# Shaping a nanobody against a bacterial polyketide cyclase

Our target is a bacterial polyketide cyclase, or possibly one domain of it. Here is its sequence: MNAISWPKKWIPGETDNFVSNEVIVKGLDFNKVVQHLRDASHWEKYYKNSGNVRVYNQDDTILKDKTRFRFETFGFLVEAQVEEFELKDTILRLAWRGWNEAKGDEYLEAYHAWIVEKLDNDRVRILTQESQSGVPAKALAKSVPNAMLNGHQAWLDGLVAYSR

The site spans strands, loops and helices, and we approach it with this nanobody: QVQLVESGGGMVQPGGSLRLSCAASGFTISRYAMSWVRRAPGKGPEWVSTIRPADDYAYYADSVKGRFTISRDNAKNTLYLQMNSLKPEDTALYYCARTLGWGSDTLEVWHWGQGTQVTVSS

Predicted starting complex, target first:
């Protein structure tokens, strides 16, 4: 199974908050999962903790390398840029850097990475991991440590259901 | 030092109106989702409404749609809940909350206020 490649700044264990979520599903269509993940305008249809998606400087809403976008999640307005994009017949790698437009103790930045991977025996693997830095990231990790974990599980469950 | 201080609760007859306020300090209210949550006697918390950070789009529980309006004044760093056509079943302690999402499915509370009591009775 493939692992997420972390830029040095974002290495898990060296930042202020980190979650990892994964599912492996038999009989799921790899191409549908990729389609529904890449089209950020579809997220709110299956992941209620997302919304107000806007993709900049593109005619469509399909994420690709260096796509600039924004969305709302976990009560934050997140500005984002895709920093890793690789799509092959059996694997998607998709990662974006995210930040809020705040300063000082309200500033939060993150790196959110995905692998969608076709496995043998008619299985599809979906991995999502997020690494965060900032005072809000430290506070969230201490006071509500499972908030992002539970939210990203709902994202995976919704994506799977929407892709059946 | 996040603080959320609710006010504007009280006693009102059925059909009446109240406006709740929540003064926020320690963060910029316009950057975050903000919610009202209520706790009726003998019941657990019930999500009432959430306002989104950027465009002030609002979500409501089915039980309050059309009667309640969430809003905020960013210059005063204050959240509001306008409650109209009040019913006895709206009687509850109303909390202002800074939340990590909206609606009942993914709602998690980061910071709670102290609550303000609303009582609807003849």

Numbering is sequential along each chain, not by an antibody scheme. The target offers a hydrophobic patch made of F74, F76, L77, L140, V144 and A147, along with the acidic E72 and E106 and the basic K48. The nanobody's CDR1 loop meets the target's E106 and G75, CDR2 faces E72, and CDR3 reaches from K48 across the hydrophobic patch.

Every verdict on binding here comes from scoring the interface of a predicted structure, so nothing is measured. Each step alters the best design so far, which we'll call the parent.

## CDR1 and CDR2 at the acidic residues

We begin with R31L+A54S. The binder's R31 forms a salt bridge with the target's E106, hydrogen-bonds to the backbone of E101 and rests on A102. Its A54 lies against the target's E72 and L77, with a backbone hydrogen bond to E72.

Together, the changes are predicted to boost binding, and this becomes the parent. L31 now lies against the target's A102 and E106, S54 keeps the L77 contact, and the binder's R52 picks up the target's N52. The salt bridge at 31 seems dispensable, though we can't credit either change alone.

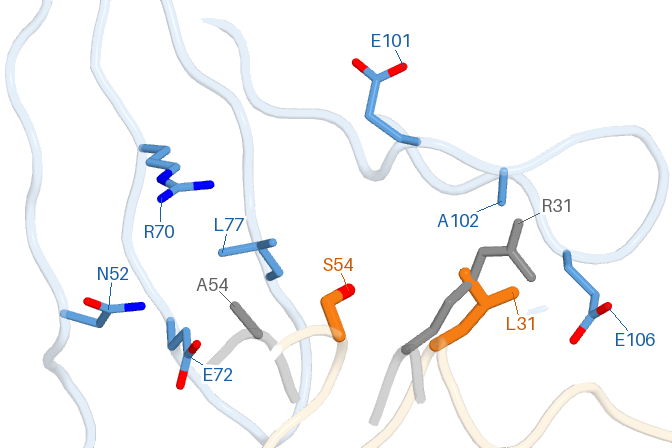
R31L+A54S near target residues E72, L77, A102 and E106, with old side chains gray, new ones orange and the target's blue. These views use one predicted model apiece and draw its polar contacts as dashes; the description keeps to bonds found in a majority of the models.

Next is P53L, at a CDR2 proline that sits against the target's E72, F76 and L77. Predicted affinity is about the same, so the parent stays. Leucine touches the same residues, while the binder's R52 loses the target's N52. The extra bulk apparently finds nothing new to cover.

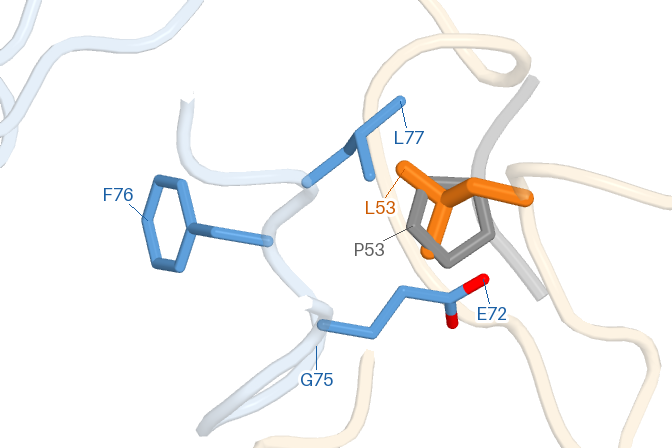
P53L beside the target's E72, F76 and L77.

## The hydrophobic patch around F74

Now consider P53A+L100Y. We've just seen that proline on the target's E72, F76 and L77, and L100, in CDR3, nestles among the target's F74, L140 and V144.

This design is far less likely to bind, by the model. A53 makes only a backbone hydrogen bond to the target's E72. Y100 keeps F74 and L140 but trades V144 for F76 and A147, and the binder's W110 loses its hydrogen bond to the target's S143. The larger ring may fit the patch poorly, but this step can't separate the two changes.

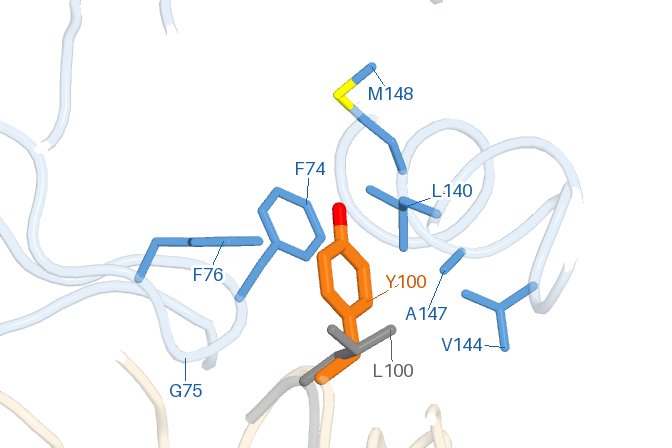
L100Y among the target's F74, F76, L140, V144 and A147.

What about L100E, which puts an acid where leucine meets the target's F74, L140 and V144? Predicted affinity is far lower, and the model can no longer place the nanobody with confidence. We have no new contacts to read, but burying a charge against nonpolar side chains is probably costly.

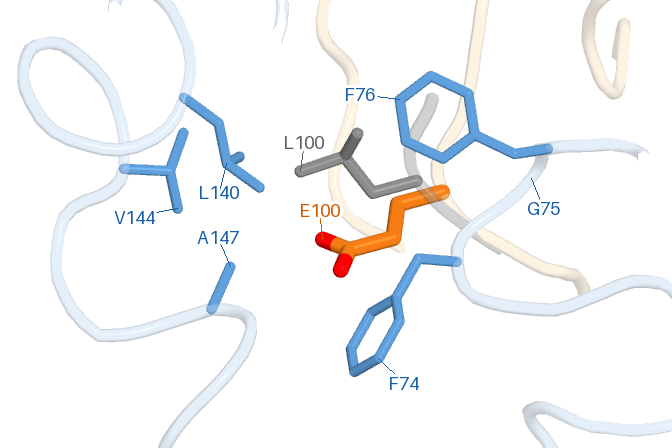
L100E with the target's F74, L140 and V144.

## Around K48, E72 and E106

Further along CDR3, T106S removes a methyl group from a threonine that leans on the target's K48. The prediction hardly moves, and we keep the parent. Serine has no stable contact, and the binder's W102 loses the target's S50, so neither interaction seems to contribute much.

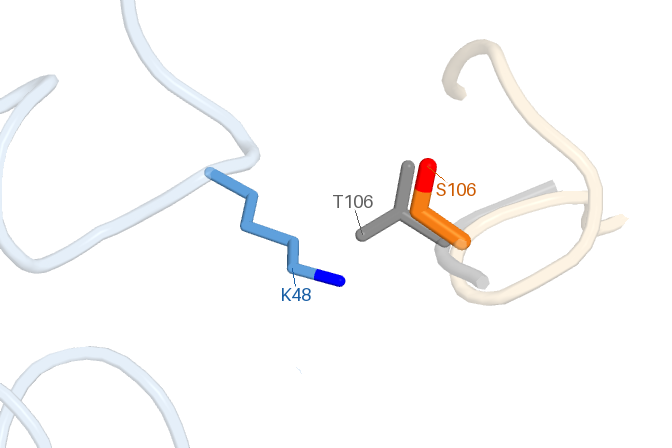
T106S next to the target's K48.

P53A+T106I alters both the proline on the target's E72, F76 and L77 and the threonine on its K48. By the model, the result is about as likely to bind as the parent, which stays. A53 only grazes the target's E72, G75 and L77, and I106 has no lasting partner. Since alanine is tolerated at 53 here, suspicion for the earlier P53A+L100Y result falls on the tyrosine.

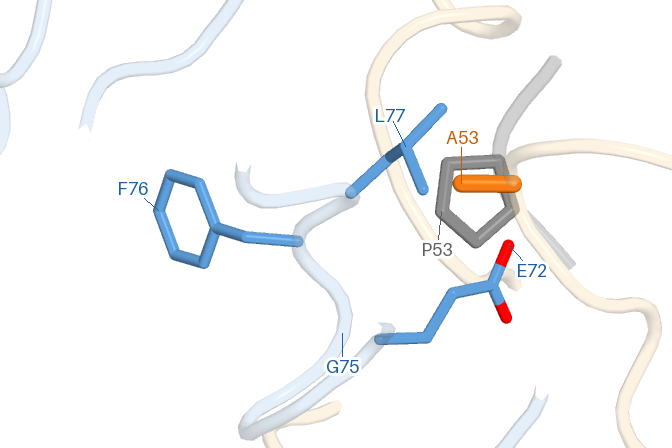
P53A facing the target's E72, G75, F76 and L77.

Our next step is L31K+D55Y. The binder's L31 covers the target's A102 and E106, while its D55 sits near E72, acid beside acid.

The pair is predicted to diminish binding sharply. K31 touches the target's A102 and hydrogen-bonds to the E101 backbone, but forms no salt bridge with E106. Y55 hydrogen-bonds to the target's R70 and lies on N52, which the binder's R52 no longer touches. Lost packing may matter, but these contacts don't readily explain so large a drop.

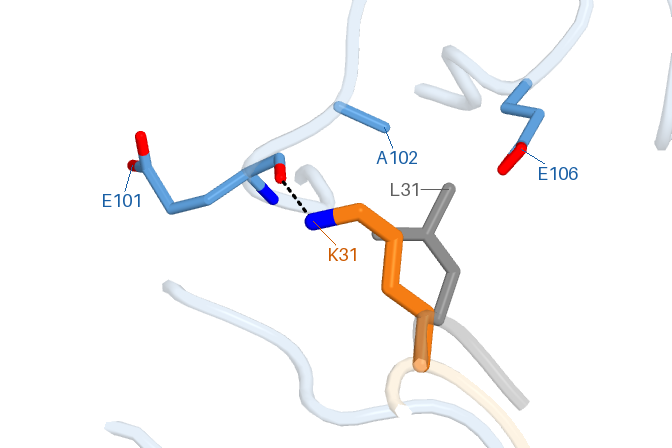
L31K near the target's E101, A102 and E106.

## Across the site, from F76 to K48

Take Y32F+L100T. The binder's Y32 rests on the target's F76 and hydrogen-bonds to E106, and L100 sits among the target's F74, L140 and V144.

Here predicted affinity is much lower. F32 keeps F76 but, without a hydroxyl, loses the bond to E106. T100 gains backbone hydrogen bonds to the target's F74 and G75 but no longer reaches V144, which the binder's E108 now touches. The binder's W110 also loses its bond to the target's S143. Either change could be responsible, and the new backbone bonds evidently don't compensate.

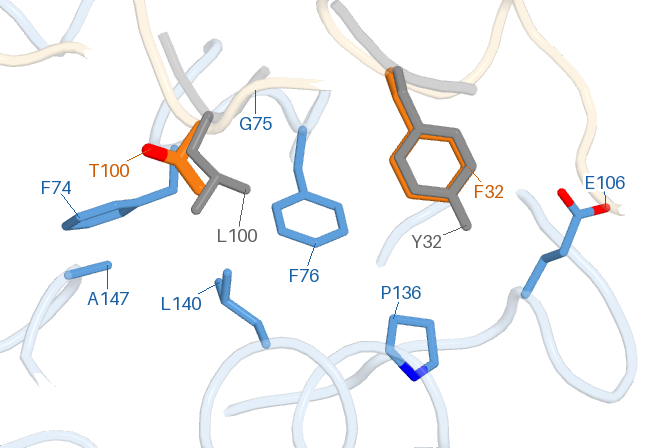
Y32F+L100T with the target's F74, G75, F76, E106 and L140.

With T106V, the threonine against the target's K48 becomes a nonpolar residue of similar shape. Predicted binding is essentially unchanged, and the parent stands. Like serine and isoleucine, valine holds no consistent contact, which suggests that this position is peripheral.

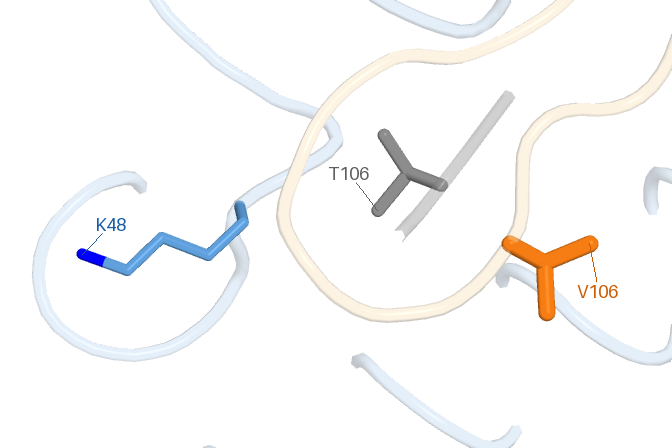
T106V alongside the target's K48.

## CDR3 along the helices

We move to W110M, at the end of CDR3. The tryptophan lies against the target's F76 and L140 and hydrogen-bonds to S143.

The variant is more likely to bind, by the model, and we carry it forward as the parent. Methionine settles against the target's A139, L140 and S143, while the binder's W102 lets go of the target's S50 and E72. A flexible chain may follow this helical surface better than a rigid ring, even at the price of a hydrogen bond.

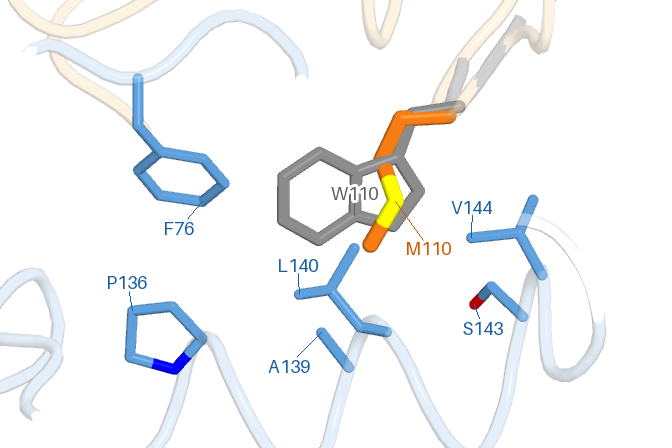
W110M against the target's F76, A139, L140 and S143.

Then comes L100K+E108W, replacing the leucine on the target's F74, L140 and V144 and the glutamate on its A147. This is predicted to diminish binding greatly, and no reliable arrangement of the complex emerges. That echoes L100E and suggests that the patch rejects either charge, although the new tryptophan may share the blame.

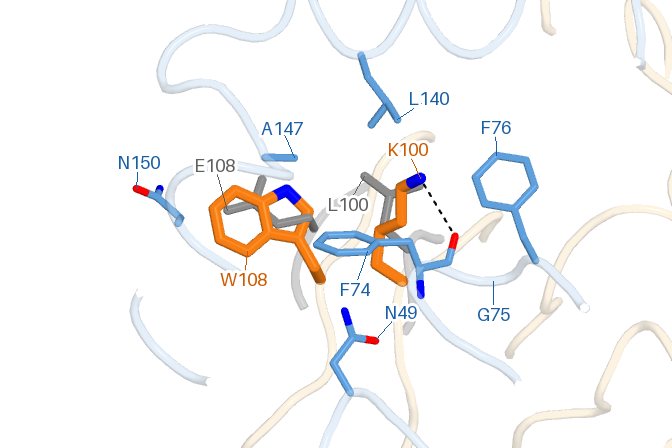
L100K+E108W near the target's F74, L140, A147 and N150.

## CDR3 beside N49 and G75

G101P changes a glycine that only brushes the target's N49, F74 and G75. By the model, this nanobody is much less likely to bind. Proline does press against the target's G75, but it also restricts the backbone and removes an amide hydrogen. That may distort the binder's loop right beside L100.

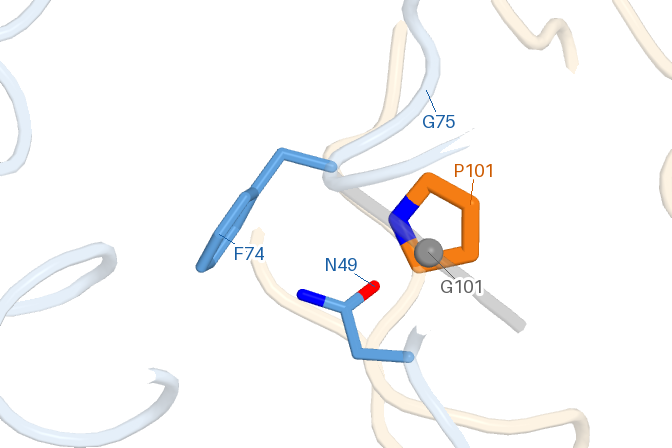
G101P beside the target's N49, F74 and G75.

G101T replaces the same glycine, with its faint contacts to the target's N49, F74 and G75. Predicted affinity is higher, giving us a new parent. Threonine itself just skims the target's N49. The binder's W102 gains the target's G75, while its S54 loses the L77 contact and the hydrogen bonds to N52 and E72 that it had in the previous parent. The contacts don't explain the gain well; perhaps threonine favors a useful loop shape that proline can't adopt.

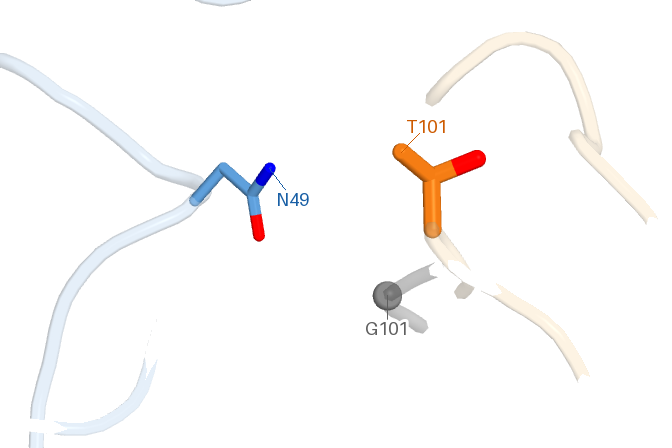
G101T with the target's N49.

## Between E72 and the helices

Now try R52Y+M110G. The binder's R52 forms a salt bridge with the target's E72 and touches N52, and M110 covers the target's A139, L140 and S143.

Predicted affinity falls steeply. Y52 still touches E72 but can't pair with its charge, and G110 scarcely reaches the target's V144. Other contacts shift too: the binder's S54 gains hydrogen bonds to the target's E72, while its Y32 loses the bond to E106. Losing the salt bridge, the helix packing or both could account for the result.

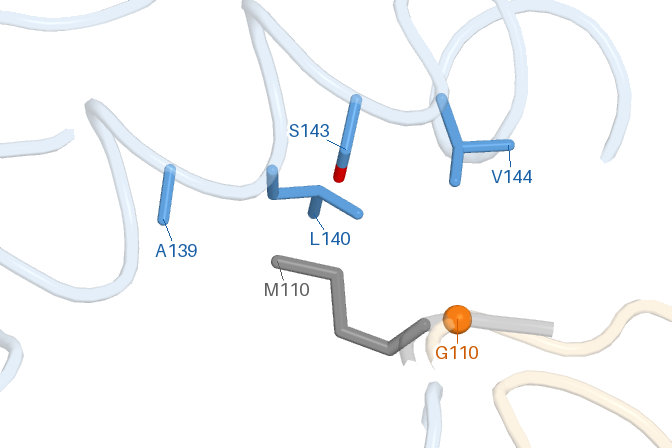
M110G opposite the target's A139, L140, S143 and V144.

## The aromatic pair, F74 and F76

L100F puts a nonpolar ring where leucine touches the target's F74, L140 and V144. The change is predicted to diminish binding by a wide margin. Phenylalanine keeps F74 and L140 but leaves V144 for the target's A147 and M148, much as tyrosine shifted toward A147. So hydrophobicity alone seems insufficient, and leucine's size and branching probably matter.

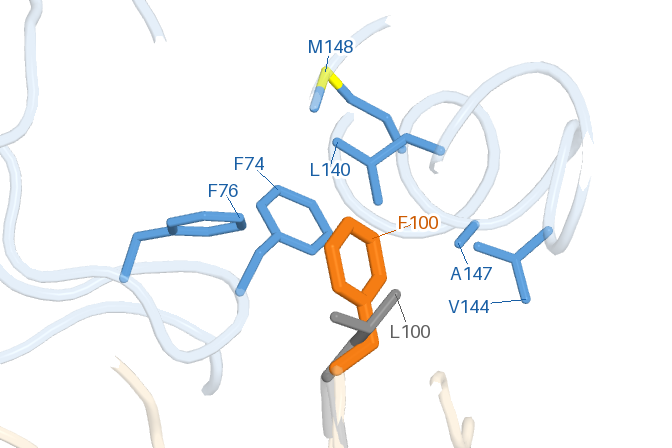
L100F among the target's F74, L140, V144, A147 and M148.

In Y32W+R98S, the tyrosine starts on the target's F76 with its hydrogen bond to E106, and the CDR3 arginine makes only glancing contact with F76.

The model makes this design far less likely to bind. W32 touches the target's F76 and P136 but lacks the E106 bond, and S98 has no stable target contact. The binder's P53 and M110 lose the target's L77 and S143, respectively, although its S54 gains hydrogen bonds. The missing tyrosine hydroxyl is a plausible cause, but R98 might also support the shape of CDR3.

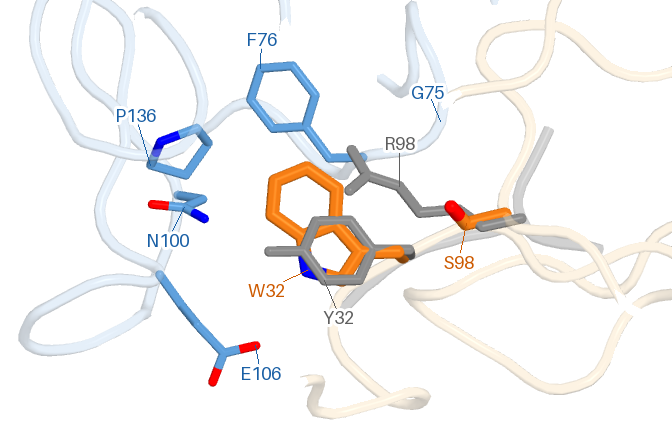
Y32W+R98S near the target's F76, E106 and P136.

## What this target wants

The best design carries R31L+A54S+G101T+W110M. Its predicted affinity is far higher than the starting nanobody's, and its interface is modelled with confidence. Here it is: QVQLVESGGGMVQPGGSLRLSCAASGFTISLYAMSWVRRAPGKGPEWVSTIRPSDDYAYYADSVKGRFTISRDNAKNTLYLQMNSLKPEDTALYYCARTLTWGSDTLEVMHWGQGTQVTVSS

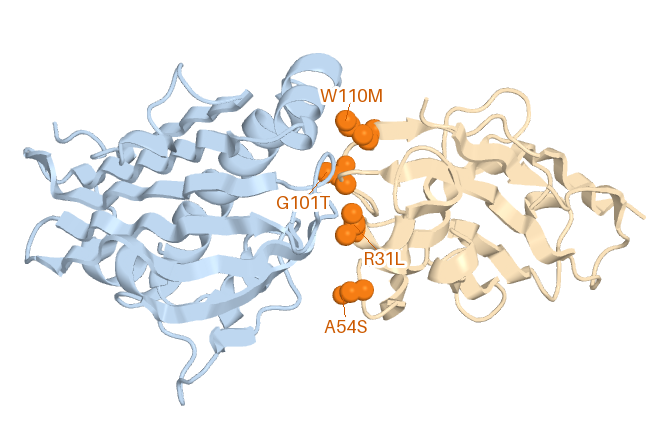
The final complex, with the target pale blue, the binder pale orange and side chains that differ from the start as orange spheres.

So what do the predictions favor? Most clearly, they favor leucine at binder position 100, against the target's F74, L140 and V144. Every design that replaces it fares far worse, with glutamate and phenylalanine each enough alone. They also prefer methionine to tryptophan at 110, along the target's helix, and threonine to glycine at 101.

On the polar side, the favored design keeps the binder's Y32 between the target's F76 and E106, and its R52 paired with E72. The evidence for these, as for L31 and S54, comes only from paired changes. The binder's T28, A33 and D105 retain bonds to the target's E106, G75 and K48, respectively, but are untested.

Binder positions 53 and 106 accept several side chains with little predicted effect. What the predictions advise against is a charge or an aromatic ring at 100, a proline at 101 and, more tentatively, giving up the polar contacts at 32 and 52.